# Mutating a nanobody against a carrier domain-containing protein

The target is a carrier domain-containing protein from Hyphomicrobiales.

Target sequence: MPSPSDILSHCRERLAAIVETDASAIADDASFASLGLDSAMAVHFVLEIEEWLGIELYPSVTEDYPTLQTFSAYAASLKA

Starting nanobody, numbered sequentially along the chain: EVQLLESGGGEVQPGGSLRLSCAASGFTIGDHAVSWYRQAPGKQREWVSTIKRGGSTYYAESVKGRFTISRDNAKNTLYLQMSSLRAEDTAVYYCAKVRRGLRGSSGSGDESYYWGQGTLVTVKP

Backbone model:
Amino acid sequence: MPSPSDILSHCRERLAAIVETDASAIADDASFASLGLDSAMAVHFVLEIEEWLGIELYPSVTEDYPTLQTFSAYAASLKA
Amino acid sequence: EVQLLESGGGEVQPGGSLRLSCAASGFTIGDHAVSWYRQAPGKQREWVSTIKRGGSTYYAESVKGRFTISRDNAKNTLYLQMSSLRAEDTAVYYCAKVRRGLRGSSGSGDESYYWGQGTLVTVKP
Repeated sequence: MPSPSDILSHCRERLAAIVETDASAIADDASFASLGLDSAMAVHFVLEIEEWLGIELYPSVTEDYPTLQTFSAYAASLKA
Repeated sequence: EVQLLESGGGEVQPGGSLRLSCAASGFTIGDHAVSWYRQAPGKQREWVSTIKRGGSTYYAESVKGRFTISRDNAKNTLYLQMSSLRAEDTAVYYCAKVRRGLRGSSGSGDESYYWGQGTLVTVKP
């Protein structure tokens, strides 16, 4: 069972791959919109994390939890 | 091997209807979240709709009330029923599934999904 910090780290790696940048360049509190994440990218990211964790996420959830920090905390709360 | 094959595209007048199909092989379509995306020439790819393994459906705001995603598990096929079509719906439509078991963290966004070849929908101006 992944810890909250494991979830954050994995989310960072997958987000970095989707936007084609280094994971180290993504601040935990930078908004997904500021990173150039459009609707297709956002839904890709959400569905990858949902599949990995076996949880239920609505595809537009990044609108309500718009950073790695807030999104990963929310995902962790559903896993707990 | 996972394969997805879109069909049903064509030309329609504004206000018209069209049903797209996505035939899946190599996996059971009802066991996964599967999605429709579209890409107009010169634009970024846009999410359209998702149906999840539990049957819940989700839509982009631009298509809510006009498009319906569904699946037929016996035929292993995903559908997109489109109605009230507008010129801005003109695009190549793709079905997609998240690739399970992608090794390493270095895959691009496109490599994290299985995609079909696409089917063109043209809504006349």

All structures and effects on binding here are a computational model's estimates, presumably sensible but not measured.

## Candidate 1: Y58G + L102I

In the binder's CDR2, Tyr58 hydrogen-bonds to target Glu56 and rests against target Tyr58 and Pro59. In CDR3, Leu102 grazes target Arg14. What happens when they become glycine and isoleucine?

Prediction: The candidate is predicted to bind more weakly. Gly58 keeps only a faint contact with target Pro59, Ile102 has no stable partner, and binder Arg45 leaves target Ala40. Losing the ring is a plausible cost, but neither mutation is tested alone.

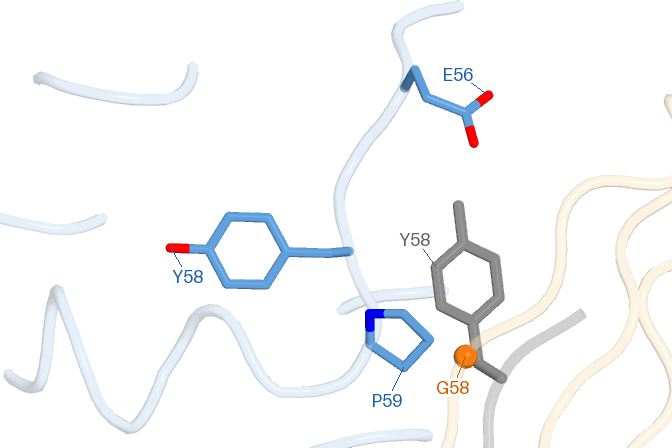
Y58G beside target Glu56, Tyr58 and Pro59, with the old side chain in gray, the new residue in orange and target residues in blue. Dashes in these pictures mark polar contacts in a single prediction; the text counts only contacts that most of the models share.

## Candidate 2: G54N

Binder Gly54, in CDR2, makes no lasting contact with the target. Does an asparagine here matter?

Prediction: Predicted affinity is essentially unchanged, and the starting design remains the parent sequence. Asn54 also finds no partner, which may explain the indifference, although binder Thr50 loses its contact with target Leu47.

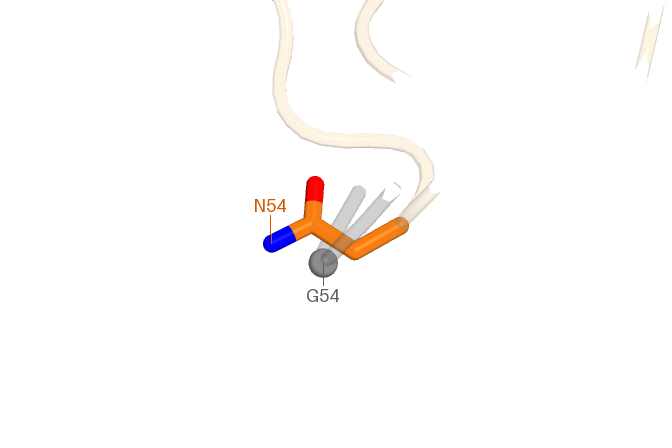
G54N, with no target residue near enough to show.

## Candidate 3: G109S + Y113D

In the binder's CDR3, Gly109 brushes target Ala17, Ile18 and His44, while Tyr113 lies against that histidine. How do serine and aspartate fare in their places?

Prediction: The calculation has no clear preference, so neither mutation is kept. Ser109 makes no consistent contact, Asp113 both touches and hydrogen-bonds to target His44, and binder Arg100 settles against target Glu51. The gains may roughly offset what is given up.

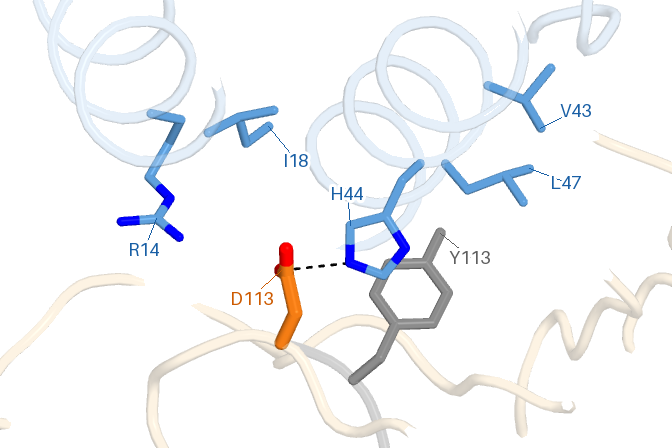
Y113D among target Arg14, Ile18, Val43, His44 and Leu47.

## Candidate 4: K52R + G109S

Binder Lys52, in CDR2, forms salt bridges with target Glu50 and Glu56 and a hydrogen bond to the backbone of target Leu57. What if it becomes arginine, while the lightly engaged binder Gly109 becomes serine?

Prediction: Predicted binding is far weaker, and the binder cannot be placed reliably. G109S is tolerated in candidate 3, so suspicion falls on arginine, whose broad guanidinium group may not fit where lysine's amine does.

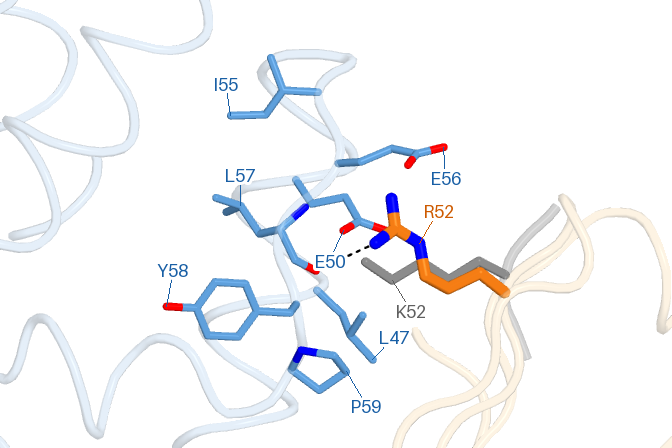
K52R with nearby target residues, including Glu50, Glu56 and Leu57.

## Candidate 5: K52F + V98M

Binder Lys52 pairs with target Glu50 and Glu56, and Val98 in CDR3 touches target Leu47 and Glu48. What do phenylalanine and methionine do here?

Prediction: Predicted affinity increases, and this becomes the parent sequence. The binder shifts, setting Phe52 against target Val46, Leu47, Tyr58 and Pro59, while Met98 spans target His44, Leu47, Glu48 and Glu51. Binder His32 gains a hydrogen bond to target Glu51, and binder Trp47 takes over from Tyr37 and Arg45 in contacting target Ala40. Burying hydrophobic surface probably repays the lost salt bridges, though the credit belongs to the pair.

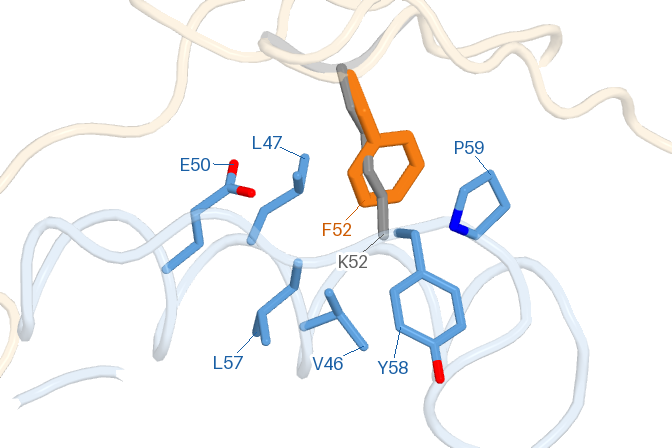
K52F near target Val46, Leu47, Tyr58 and Pro59, with the old binder superimposed on the new pose.

## Candidate 6: G54N

In the new parent sequence, binder Gly54 just reaches target Glu56. What does asparagine do in this setting?

Prediction: The mutation is strongly disfavored by the calculation, which finds no dependable binding arrangement. The shifted loop may have less room or need glycine's backbone flexibility. As candidate 2 shows, the same mutation can behave quite differently in another background.

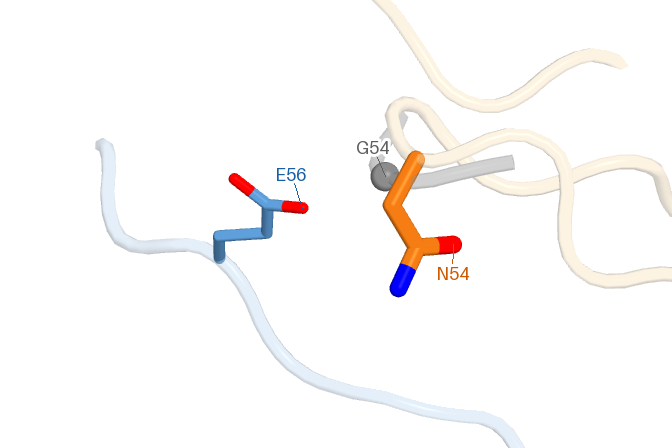
G54N next to target Glu56.

## Candidate 7: M98Y

Binder Met98 lies along the target helix at His44, Leu47, Glu48 and Glu51. How does tyrosine compare?

Prediction: Predicted affinity decreases. Tyr98 keeps those neighbors and hydrogen-bonds to target Glu48, and binder Arg53 gains hydrogen bonds too. However, binder Ala33 and Thr50 lose target Leu47, and binder Phe52 loses target Tyr58. The rigid ring seems to disturb packing that flexible methionine allows.

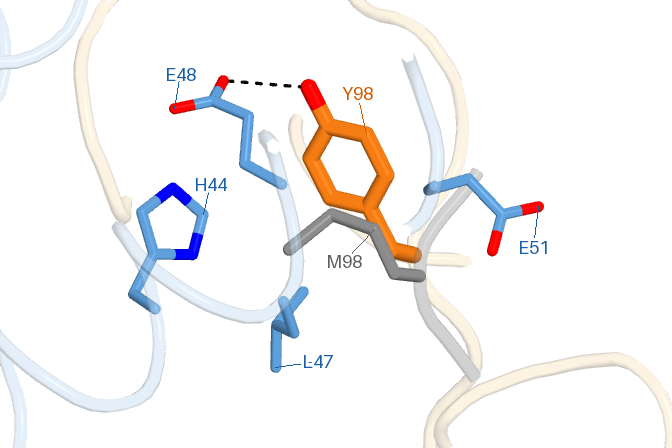
M98Y against target His44, Leu47, Glu48 and Glu51.

## Candidate 8: F52Y

Binder Phe52 sits among target Val46, Leu47, Tyr58 and Pro59. What does adding a hydroxyl to its ring change?

Prediction: With tyrosine, predicted binding is weaker. The binder moves, and Tyr52 hydrogen-bonds to target Glu50 and touches target Glu56 while leaving target Val46 and Tyr58. Binder His32 loses its bond to target Glu51. The hydroxyl's need for a polar partner may draw the ring off the hydrophobic patch.

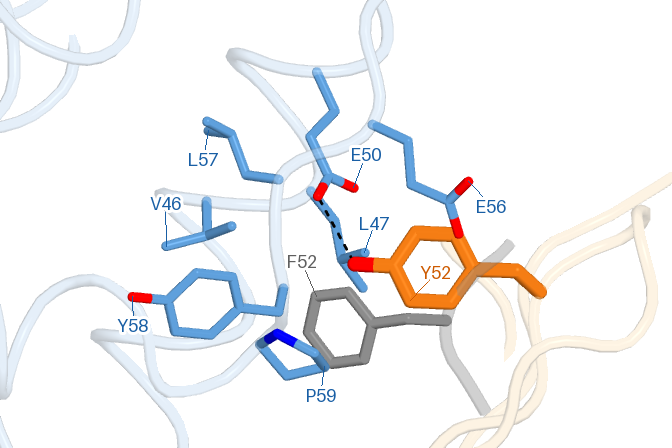
F52Y with target residues including Val46, Glu50, Glu56 and Tyr58.

## Candidate 9: F52Y + R100T

Binder Phe52 occupies that same patch, and Arg100 in CDR3 only skims target Glu51. What if tyrosine at 52 comes with threonine at 100?

Prediction: This pair is disfavored by the calculation. Thr100 rests on target Glu51, but Tyr52 again trades target Val46 and Tyr58 for Glu50 and Glu56, and binder His32 again loses its hydrogen bond. The repeated pattern suggests that tyrosine is the liability.

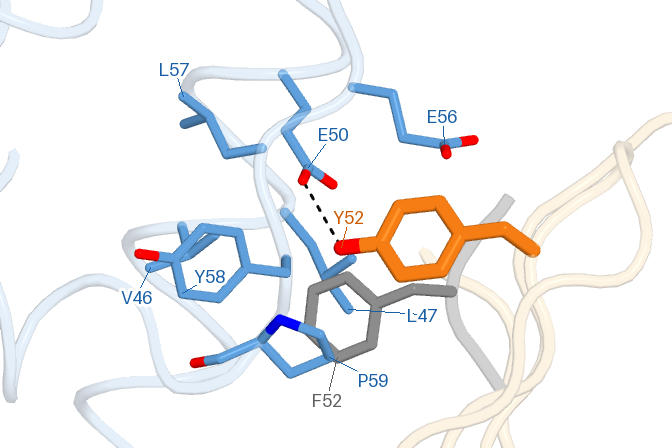
F52Y in the double mutant, near target Val46, Leu47, Glu50 and Pro59.

## Candidate 10: T50F + R53W

In the binder's CDR2, Thr50 contacts target Val43 and Leu47, and Arg53 lies against target Glu50 and Glu56. What follows from making both aromatic?

Prediction: Predicted affinity decreases sharply, with no trustworthy complex to inspect. Phenylalanine may crowd the target helix, and tryptophan removes a positive charge beside acidic residues. Either or both could be responsible.

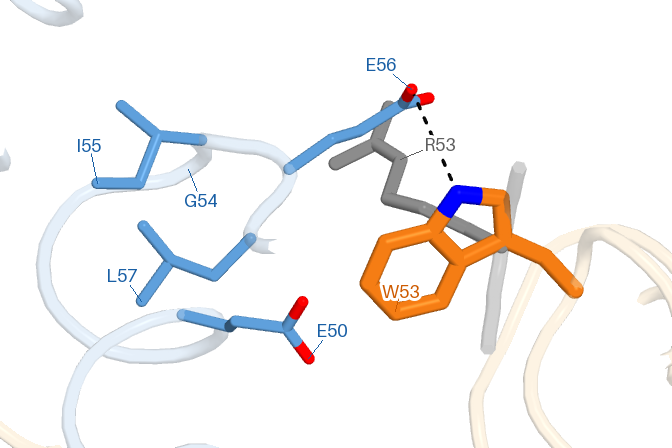
R53W beside target Glu50, Gly54, Ile55, Glu56 and Leu57.

## Candidate 11: G54R

Binder Gly54 has only a glancing contact with target Glu56. How does a positively charged arginine fare?

Prediction: It is predicted to bind more weakly, even though Arg54 forms a salt bridge with target Glu56 and binder Arg53 gains a hydrogen bond to the backbone of target Ile55. These contacts do not explain the result. Together with candidate 6, it suggests that this pose prefers glycine.

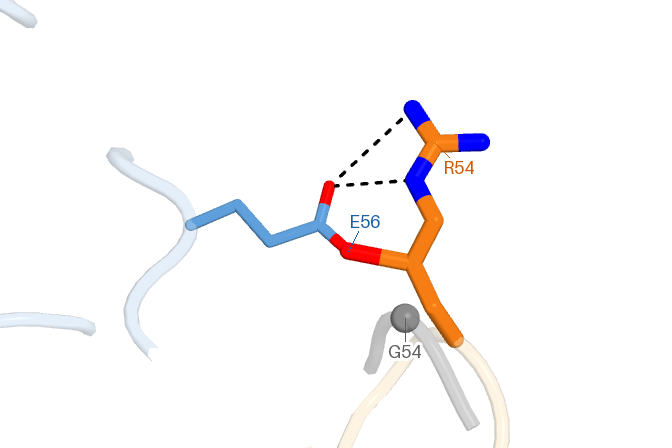
G54R next to target Glu56.

## Candidate 12: R103K + G109E

In the binder's CDR3, Arg103 grazes target His10 and Gly109 grazes target His44. What is the effect of lysine and glutamate?

Prediction: Predicted binding is weaker. Lys103 has no regular partner, Glu109 still only skims target His44, and binder Met98 loses that histidine. An acidic side chain in place of glycine might disturb the loop, but the two effects cannot be separated.

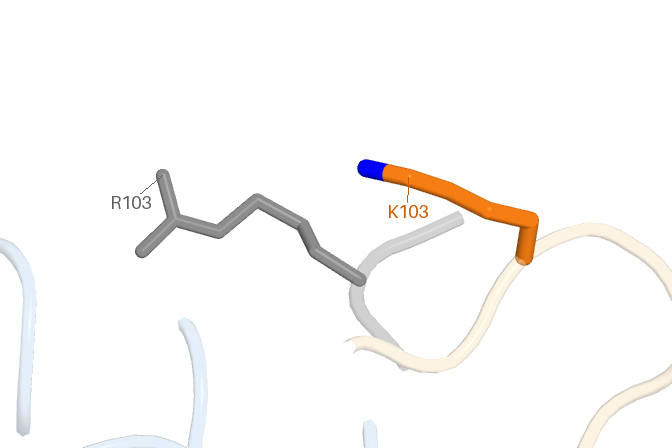
R103K, with the old binder superimposed on the new pose and no target residue near enough to show.

## Candidate 13: Y58R

Binder Tyr58 now leans on target Val43 and Pro59. What happens with arginine?

Prediction: Arginine is disfavored by the calculation. It reaches the same residues, but binder Phe52 loses contact with target Tyr58. A long, charged side chain may suit these nonpolar neighbors poorly and unsettle the adjacent packing.

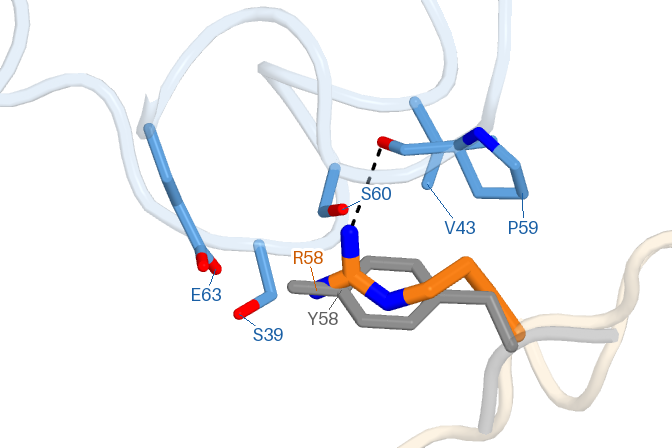
Y58R among target Ser39, Val43, Pro59, Ser60 and Glu63.

## Candidate 14: F52S + S105Y

Binder Phe52 covers target Val46, Leu47, Tyr58 and Pro59, while Ser105 in CDR3 lightly touches target Arg14. What if 52 becomes serine and 105 tyrosine?

Prediction: The candidate is predicted to bind much more weakly, and its position on the target is uncertain. Serine probably leaves the hydrophobic patch uncovered, although the bulk of Tyr105 could also contribute.

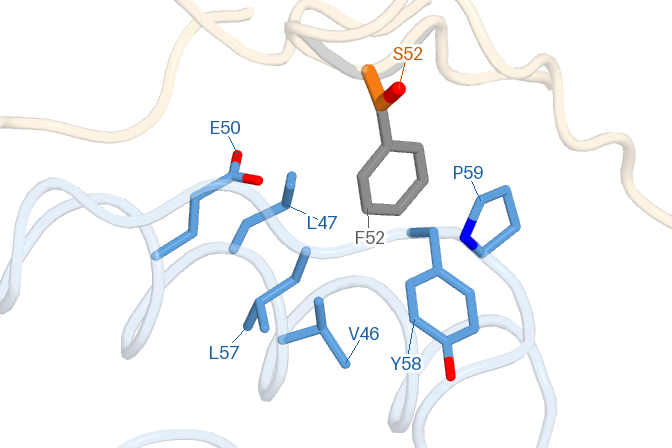
F52S overlaid on the parent's pose, near target Val46, Leu47, Tyr58 and Pro59.

## Candidate 15: Y58S + S108L

Binder Tyr58 contacts target Val43 and Pro59, whereas Ser108 in CDR3 has no settled partner. How do serine at 58 and leucine at 108 fare?

Prediction: The pair is predicted to bind more tightly and joins the parent sequence. Ser58 keeps only target Pro59, while Leu108 nestles against target Ile18 and His44. This new hydrophobic contact is a likely source of the gain, though neither mutation is tested separately.

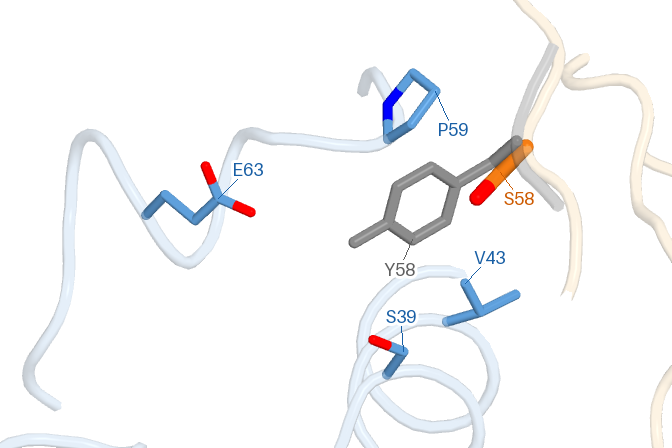
Y58S near target Ser39, Val43, Pro59 and Glu63.

## Candidate 16: G104D

Binder Gly104, in CDR3, brushes target Arg14. What does a negatively charged aspartate do there?

Prediction: Predicted affinity decreases greatly, and no convincing complex emerges. Despite the opposite charge nearby, the loop may need glycine to turn or to bring its backbone close to the target helix.

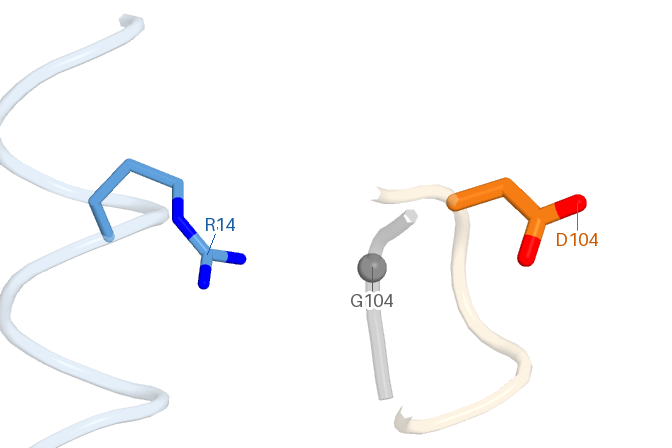
G104D overlaid on the parent's pose, beside target Arg14.

## Candidate 17: S35V

Binder Ser35, in CDR1, makes marginal contact with target Leu47. Does valine change anything?

Prediction: Predicted binding is stronger, and Val35 enters the parent sequence. Its contact with target Leu47 stays marginal, but binder Arg53 gains a backbone hydrogen bond to target Glu50 and a contact with target Gly54. The benefit may be indirect, through packing within the binder that positions CDR2.

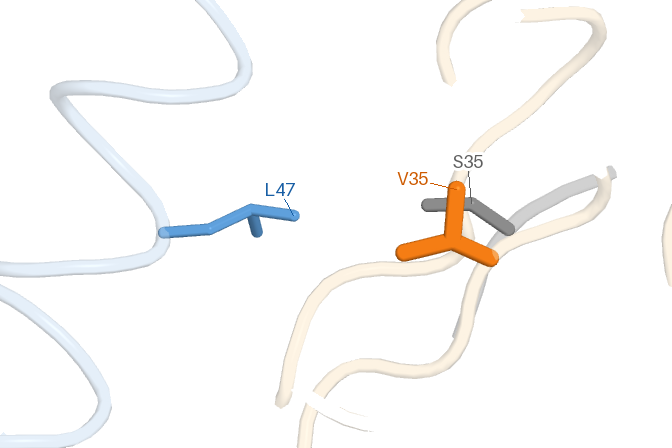
S35V next to target Leu47.

## Candidate 18: R100W + R103L

Binder Arg100 now lies against target Glu51 and Trp52, hydrogen-bonding to the latter's backbone. Binder Arg103 touches target His10 and forms a salt bridge with target Glu13. What if they become tryptophan and leucine?

Prediction: The combination is disfavored by the calculation. Trp100 retains only packing with target Trp52, Leu103 merely grazes target Arg14, and binder Leu102 loses target Glu48. Nonpolar side chains apparently cannot replace the arginines' polar interactions near these acidic residues.

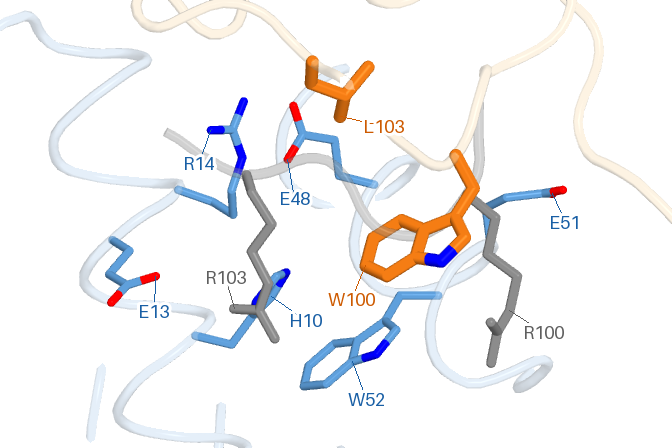
R100W + R103L with target His10, Glu13, Arg14, Glu48, Glu51 and Trp52.

## The resulting design: S35V + K52F + Y58S + V98M + S108L

Candidate 17 is the best overall, with a confidently modelled interface and far stronger predicted binding than the starting design.

Final sequence: EVQLLESGGGEVQPGGSLRLSCAASGFTIGDHAVVWYRQAPGKQREWVSTIFRGGSTSYAESVKGRFTISRDNAKNTLYLQMSSLRAEDTAVYYCAKMRRGLRGSSGLGDESYYWGQGTLVTVKP

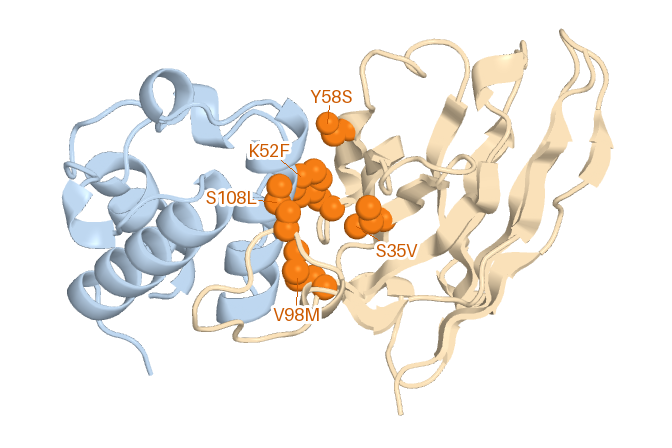
The whole final complex, with the target in pale blue, the binder in pale orange and side chains that differ from the start as orange spheres.

## What this target wants from a binder

The predictions favor a hydrophobic center. Binder Phe52 covers target Val46, Leu47, Tyr58 and Pro59, flexible binder Met98 follows the target helix from His44 to Glu51, and binder Leu108 reaches target Ile18 and His44. Binder Ala33, Trp47 and Thr50 complete the packing, with valine preferred to serine at 35. Serine suffices at binder position 58, at least alongside Leu108.

Around this center, the calculation favors polar partners for the target's acids. Binder His32, Lys97 and Arg100 gather at target Glu51, binder Arg53 lies by target Glu50 and Glu56, and binder Arg103 pairs with target Glu13.

In this pose, the predictions argue against replacing binder Gly54 or Gly104, and against a hydroxyl-bearing residue at 52, tyrosine at 98 or arginine at 58. Paired mutations also caution against aromatics at 50 and 53 and against removing the arginines at 100 and 103. An added hydrogen bond or salt bridge does not by itself raise predicted affinity, particularly when it comes at the expense of the central packing.